# Fitting a minibinder to an acidic, partly nonpolar site on a phage protein

The site on this phage protein posed a problem of mixed chemistry. Nonpolar side chains on its helices and loops lay among glutamates, aspartates and amides, so a binder had to cover the greasy surface while leaving the polar groups either water or a partner. The starting point was a helical minibinder of 71 residues. All structures and outcomes here were computed, so the effects on binding, however reasonable, remain unmeasured predictions.

Target sequence: MSEPVDIDNDEEEFAENTLIEAIENQIANDNPPAAKATFNKLTLVGYEREEILNLMAHVLAVEIDAILEEDRAFDTQWYEAALRALPELPPEKQ

Starting binder: SMSLEEKLEKLLERLEEIFEEAEEREEKGEMSEKERKRVERYVRIYNVLKENPGDEFLVENLITYAEKFLQ

Predicted structure:
């Protein structure tokens, strides 16, 4: 009996849950400045910690996916702008 | 705690081990499509890190990403 390919598992492993620690490190180090600023803003607006971290992890996942697909360096300017736009999520990059 | 350079060095070594193991599994016909795509993503991570070792923000985030994925 062959097992089916689990496409959903691959996407989840590269998405929000994988990157929560990275987001927590960015907030703790205040690097980039938009990370702590965004966390604080969304906390004041009334979002739960877990939801904030998942939103921010999604933004990071979009950029990491783009870096790996395009074989390029991190676009910090785009990343910080996308964080500051939360809770509005960026479109998926191709 | 380990320095960023030490973490990078250890990750690159671990990825090279993974590539050797994947080659052996591929030769034996033991690689699923899911596993193959996973190894391809590791290769892309490896190449970006090798080409940008001095970009500390990139390196730190990719190491964190890869270490969680490898656990």
């Amino acid at each position: 009996m062959s097992e089916p390919v689990d496409i959903d598992n691959d996407e989840e492993e590269f998405a929000e849950n994988t990157l929560i620690e990275a987001i927590e490190n960015q907030i703790a180090n205040d690097n980039p400045p938009a990370a702590k600023a965004t966390f604080n803003k969304l906390t004041l607006v009334g979002y739960e910690r877990e939801e904030i971290l998942n939103l921010m992890a999604h933004v990071l996942a979009v950029e990491i996916d783009a870096i790996l697909e395009e074989d390029r360096a991190f676009d910090t300017q785009w990343y910080e702008a996308a964080l500051r736009a939360l809770p509005e999520l960026p479109p998926e990059k191709q | 705690s380990m320095s960023l350079e030490e973490k990078l060095e250890k990750l690159l070594e671990r990825l090279e081990e993974i590539f050797e193991e994947a080659e052996e599994r591929e030769e034996k016909g033991e690689m699923s499509e899911k596993e193959r795509k996973r190894v391809e993503r590791y290769v892309r991570i490896y190449n970006v890190l090798k080409e940008n070792p001095g970009d500390e923000f990139l390196v730190e985030n990719l190491i964190t990403y890869a270490e969680k994925f490898l656990q």

Each variant carried one substitution and was compared with the template, meaning the best design up to that point.

## The binder's second and third helices

The first variant carried I45V in helix 2, where the isoleucine had rested against target L68. Its rank was essentially unchanged, and the starting design remained the template. Valine still reached L68, which suggested that the extra methyl group of isoleucine added little.

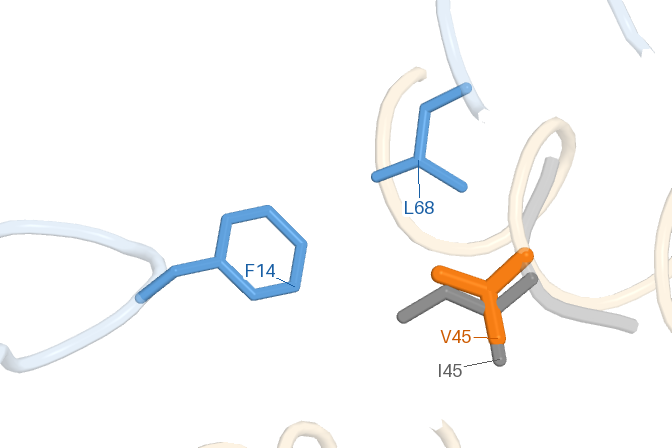
Binder substitution I45V, with the old side chain in gray, the new one in orange, and target F14 and L68 in blue. These views use one predicted model apiece and draw its polar contacts as dashes; the text follows the consensus of the predictions, so the two can differ.

In helix 3, E60M replaced a glutamate that had only grazed target N29. The variant ranked worse and was dropped. Methionine made a glancing contact with target N31, while binder Y65 lost its packing against target T18. A nonpolar side chain may have been a poor partner for this amide-lined edge.

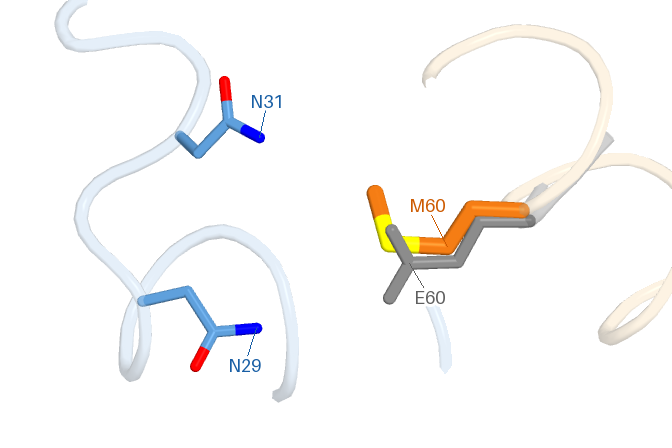
Binder substitution E60M beside target N29 and N31.

## The binder's loop and the target's D71 to A73 stretch

N52Y changed the loop between helices 2 and 3, where the asparagine had just brushed target A73. It brought a predicted gain and became the template. Tyrosine lay against target R72 and A73 and formed a hydrogen bond to the backbone of target D71. Binder D55 also gained a hydrogen bond, to the backbone of target F74. The longer side chain probably bridged a gap between the two loops, offering both a flat packing surface and a polar tip.

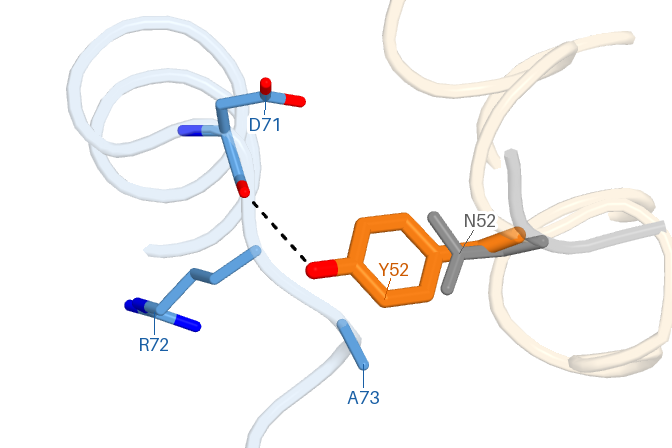
Binder substitution N52Y with target D71, R72 and A73.

Y52L put leucine in place of that tyrosine, with its bond to target D71 and its packing on R72 and A73. The predicted loss was large, and tyrosine was kept. The complex could not be modelled reliably, so any cause was conjecture, although leucine lacked both the ring and the hydroxyl.

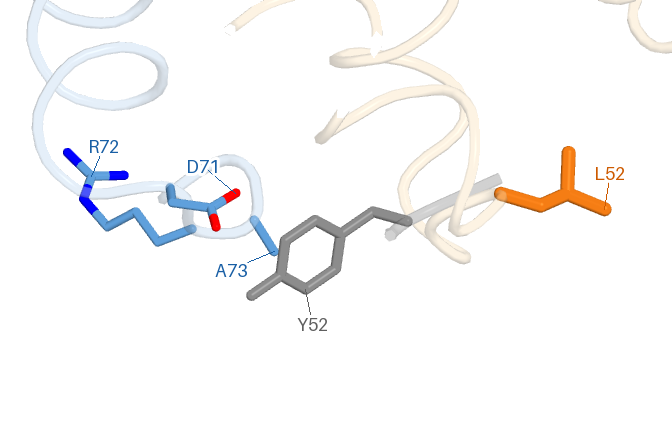
Binder substitution Y52L, laid onto the earlier design's pose, with target D71, R72 and A73.

Y52S exchanged the same tyrosine, lying along target D71 to A73, for a small residue bearing a hydroxyl. This ranked far worse and was discarded. Serine held no consistent contact with the target. The hydrogen bonds from binder R44 and D55 to the target backbone disappeared, as did the packing of binder T64 on target E21. A hydroxyl was apparently of little use without the reach of the ring.

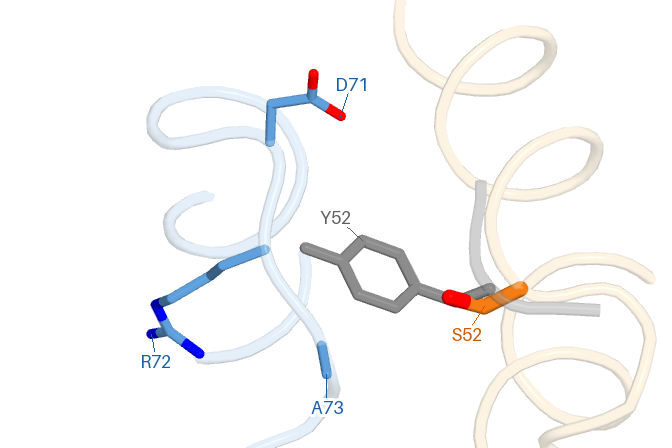
Binder substitution Y52S with target D71, R72 and A73.

## Around target I67 and out to the rim

V48R altered a helix 2 valine that sat against target I67, L68 and D71 in the template. The result was a predicted loss, so valine stayed. Arginine hydrogen-bonded to the backbone of target I67 and L68 and still packed against L68 and D71, but binder R44 lost its own bond to the L68 backbone. The two arginines may have competed, and added packing by binder L58 and L62 did not make up the difference.

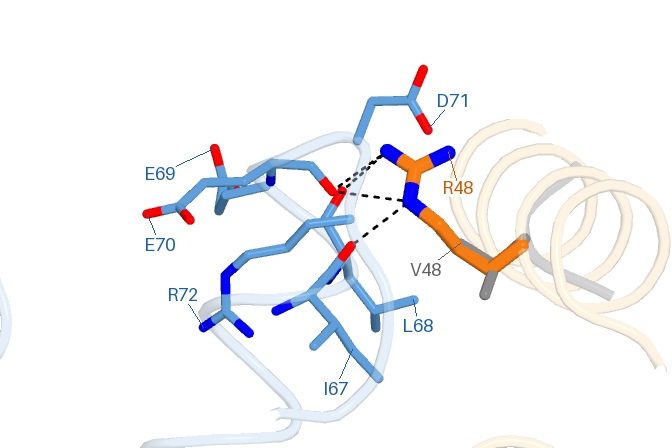
Binder substitution V48R along target residues I67 to R72.

Binder L58, in helix 3, lay against target I67 and F74 before the substitution L58F. The variant ranked far worse and was set aside. No dependable binding geometry emerged, possibly because the rigid ring needed more room than this spot allowed.

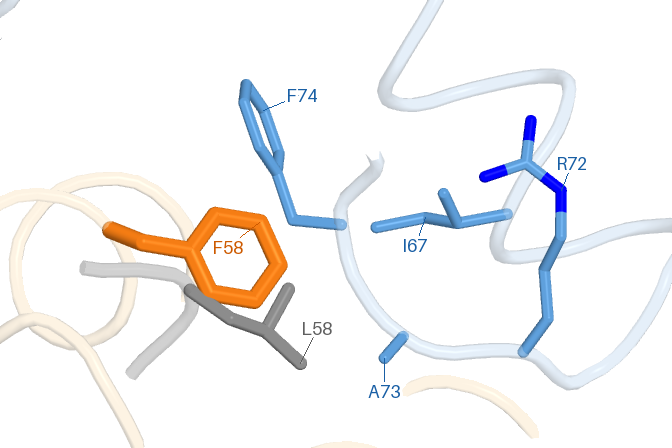
Binder substitution L58F with target I67, R72, A73 and F74.

K34M replaced a helix 2 lysine that had leaned on target I7. Neither a gain nor a loss was predicted, and the template stood. Methionine only skimmed I7, suggesting that this outlying contact mattered little.

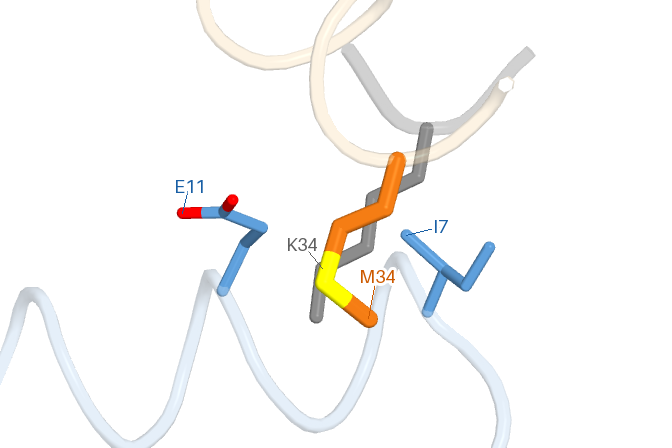
Binder substitution K34M near target I7 and E11.

Y52D placed a carboxylate where tyrosine had bonded to target D71 and covered R72 and A73. A large predicted loss ruled it out. The model gave no trustworthy placement of the binder. Aspartate removed the ring and might also have been repelled by target D71.

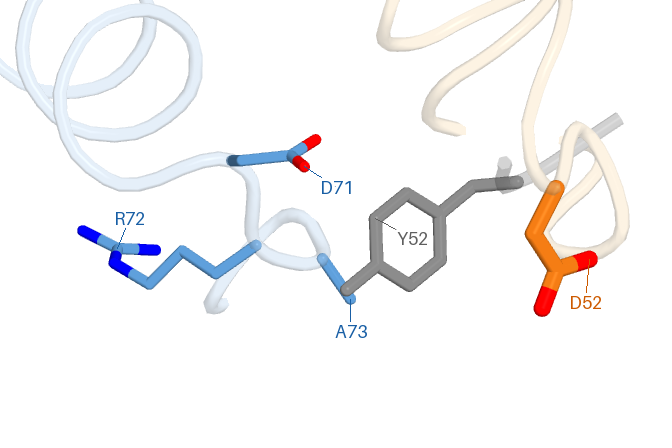
Binder substitution Y52D with target D71, R72 and A73.

L58I swapped the leucine touching target I67 and F74 for its isomer. It ranked far worse, and leucine was retained. Isoleucine kept both contacts and added target A73, while neighboring binder F57 lost contact with target Q26. These small shifts hardly explained so large an effect. Taken with L58F, the result suggested that the position depended on shape as well as hydrophobicity.

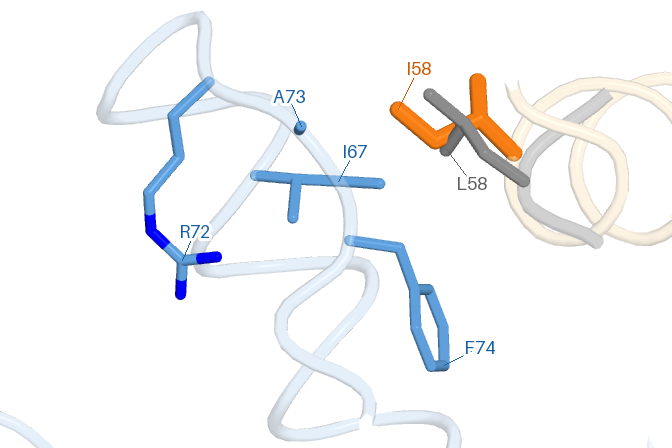
Binder substitution L58I with target I67, R72, A73 and F74.

With V48S, a small polar residue took over from the valine against target I67, L68 and D71. The variant ranked worse and was not carried forward. Serine scarcely reached L68. Binder R41 came away from target L68 and binder L58 from target F74, although new packing appeared on target A73 and L60. Removing nonpolar bulk probably loosened the fit.

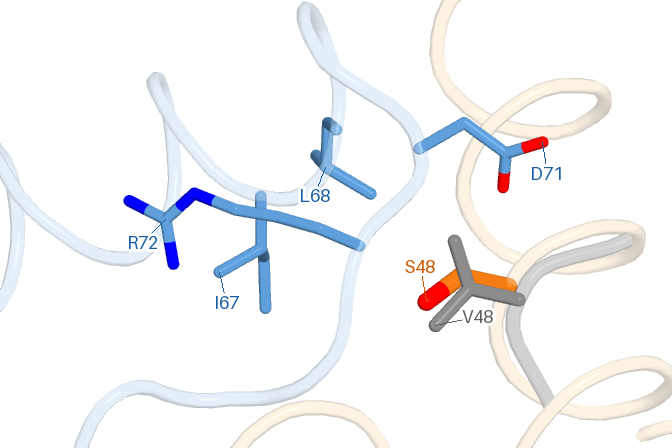
Binder substitution V48S with target I67, L68, D71 and R72.

## The surface around target F74

D55G removed the loop aspartate that hydrogen-bonded to the backbone of target F74. The predicted loss was large, and the template was unchanged. No bound arrangement could be assigned with confidence. Glycine had no side chain to offer the target and may also have made the loop too flexible.

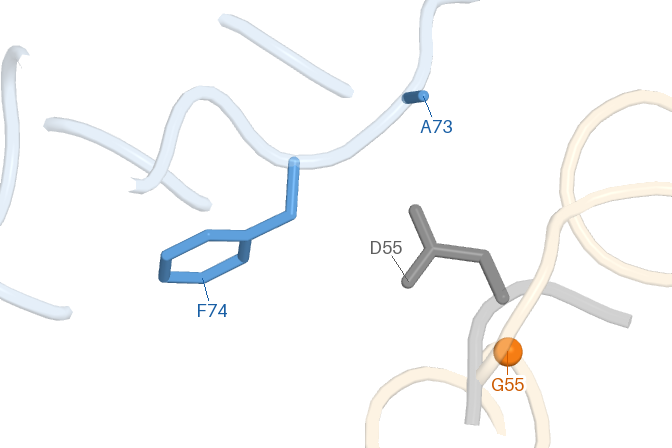
Binder substitution D55G, laid onto the earlier design's pose, with target A73 and F74.

F57Q changed a helix 3 phenylalanine that was nestled among target Q26, P32, F74 and Y79. This variant ranked far worse and was dropped. Its position on the target was uncertain, but a polar amide plausibly made a poor partner for the proline and aromatic rings.

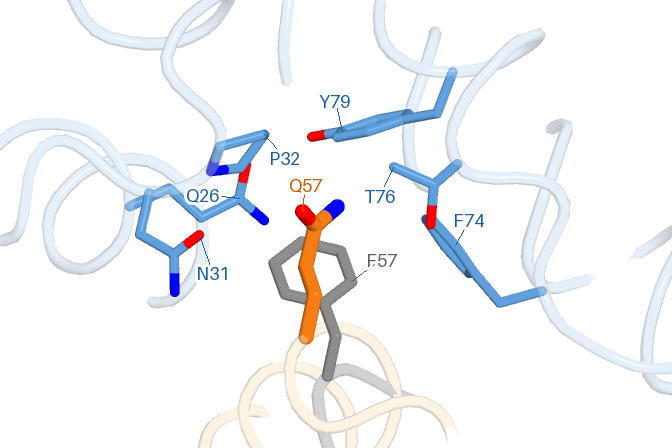
Binder substitution F57Q among target Q26, N31, P32, F74, T76 and Y79.

F57W enlarged the ring that touched those same target residues, Q26, P32, F74 and Y79. It too gave a large predicted loss and was not kept. With no reliable complex to inspect, crowding by the bulky indole was only a guess at the cause.

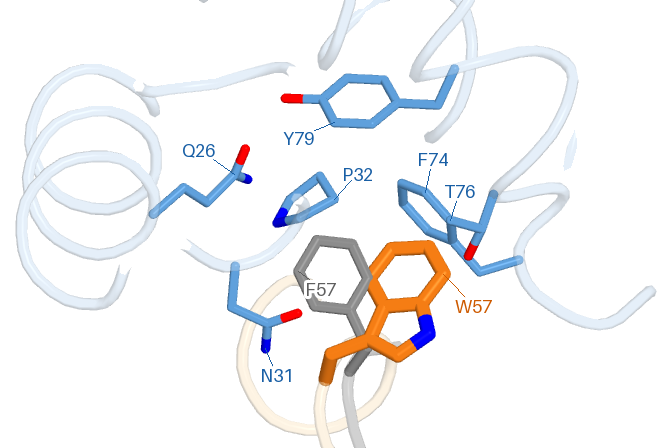
Binder substitution F57W, laid onto the earlier design's pose, with target Q26, P32, F74 and Y79.

## Helix 2 against target L68

R44M replaced an arginine that packed against target L68, hydrogen-bonded to its backbone and formed a salt bridge with target E69. The variant ranked about level with the template, which kept its arginine. Methionine preserved only the packing. The polar contacts seemed to bring little net benefit, as can happen when water competes for the same groups.

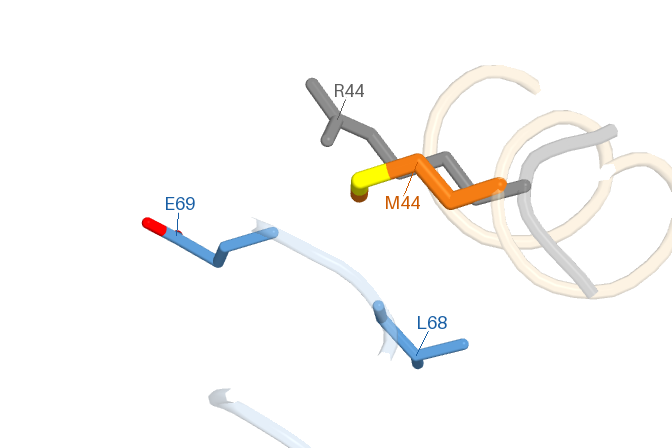
Binder substitution R44M beside target L68 and E69.

V48A trimmed the valine on target I67, L68 and D71 down to a methyl side chain. A large predicted loss followed, and valine again stayed. Alanine only brushed L68, and binder T64 lost its packing on target E21, although binder L58 and N61 picked up target A73 and L60, respectively. Valine appeared to fill a space that the smaller residues left open. The contacts did not make clear why alanine fared worse than serine.

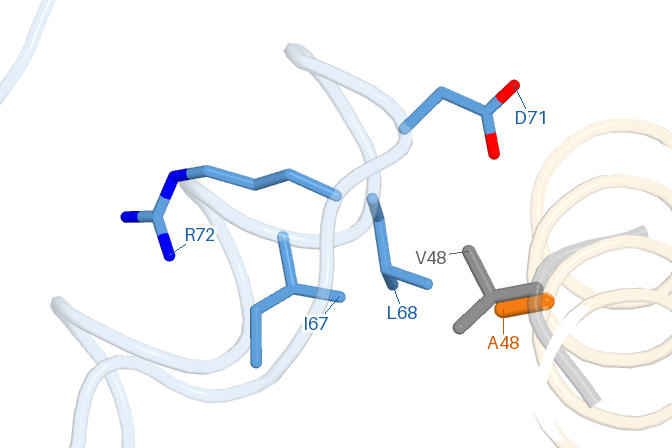
Binder substitution V48A with target I67, L68, D71 and R72.

## The two ends of helix 3

F57L put an aliphatic side chain where phenylalanine had met target Q26, P32, F74 and Y79. It ranked far better and became the template. Leucine kept target P32 and F74 and exchanged Q26 and Y79 for N31 and T76. Elsewhere, binder L62 gained packing on target I64, while binder Y52 lost its hydrogen bond to target D71. Read alongside glutamine and tryptophan, the result suggested that a smaller but still nonpolar residue let the helix settle more comfortably.

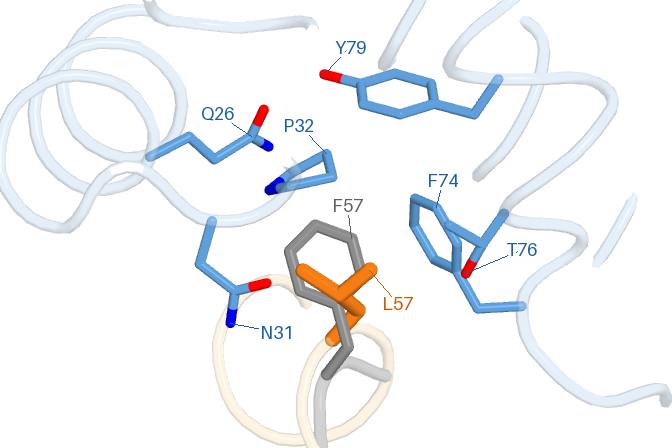
Binder substitution F57L among target Q26, N31, P32, F74, T76 and Y79.

At the other end of the helix, F69M replaced a phenylalanine that lay on target F14 and A15. This was a predicted gain, and the substitution was adopted. Methionine made only faint contact with F14, and the hydrogen bond from binder Y52 to the backbone of target D71 returned. Local contacts did not account for the gain, though a flexible side chain may have eased the seating of the whole binder.

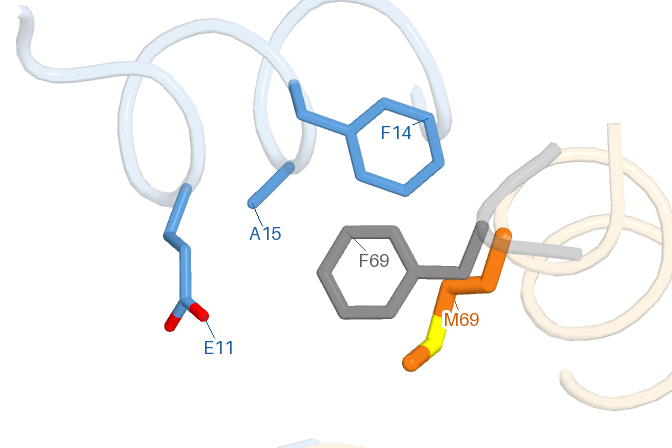
Binder substitution F69M near target E11, F14 and A15.

## The interface as a whole

The best design combined N52Y, F57L and F69M. It ranked far better than the starting binder, and its interface was predicted with confidence.

Final binder: SMSLEEKLEKLLERLEEIFEEAEEREEKGEMSEKERKRVERYVRIYNVLKEYPGDELLVENLITYAEKMLQ

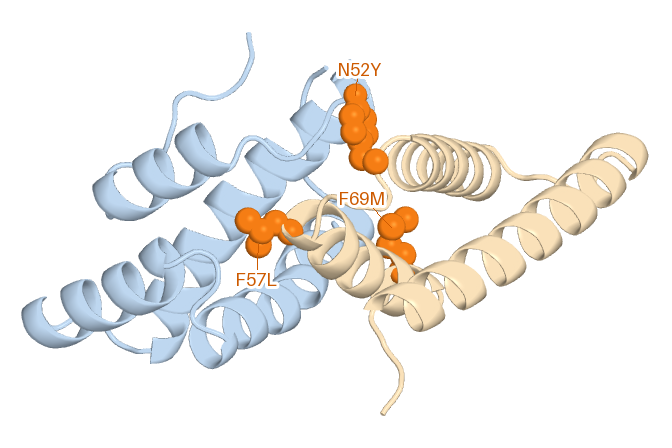
The whole final complex, with the target in pale blue, the binder in pale orange, and the side chains that differ from the start as orange spheres.

The predictions favored a binder that covered target I67, L68 and F74 with closely fitted aliphatic side chains: valine at binder position 48 and leucine at 57 and 58. In the binder's loop they favored tyrosine at 52 and aspartate at 55, both hydrogen-bonded to the target backbone. Binder R41, N61, T64, Y65 and K68 supplied further modelled contacts, but their preferences were not tested.

Binder positions 34, 44 and 45 each tolerated the one substitution tried, while glutamate was preferred to methionine at 60 and methionine to phenylalanine at 69. The predictions argued against shrinking position 48 or placing arginine there, against glutamine or a large ring at 57, and against glycine at 55. They also disfavored replacing the tyrosine at 52 with a shorter side chain, or reshaping the leucine at 58, even into its isomer.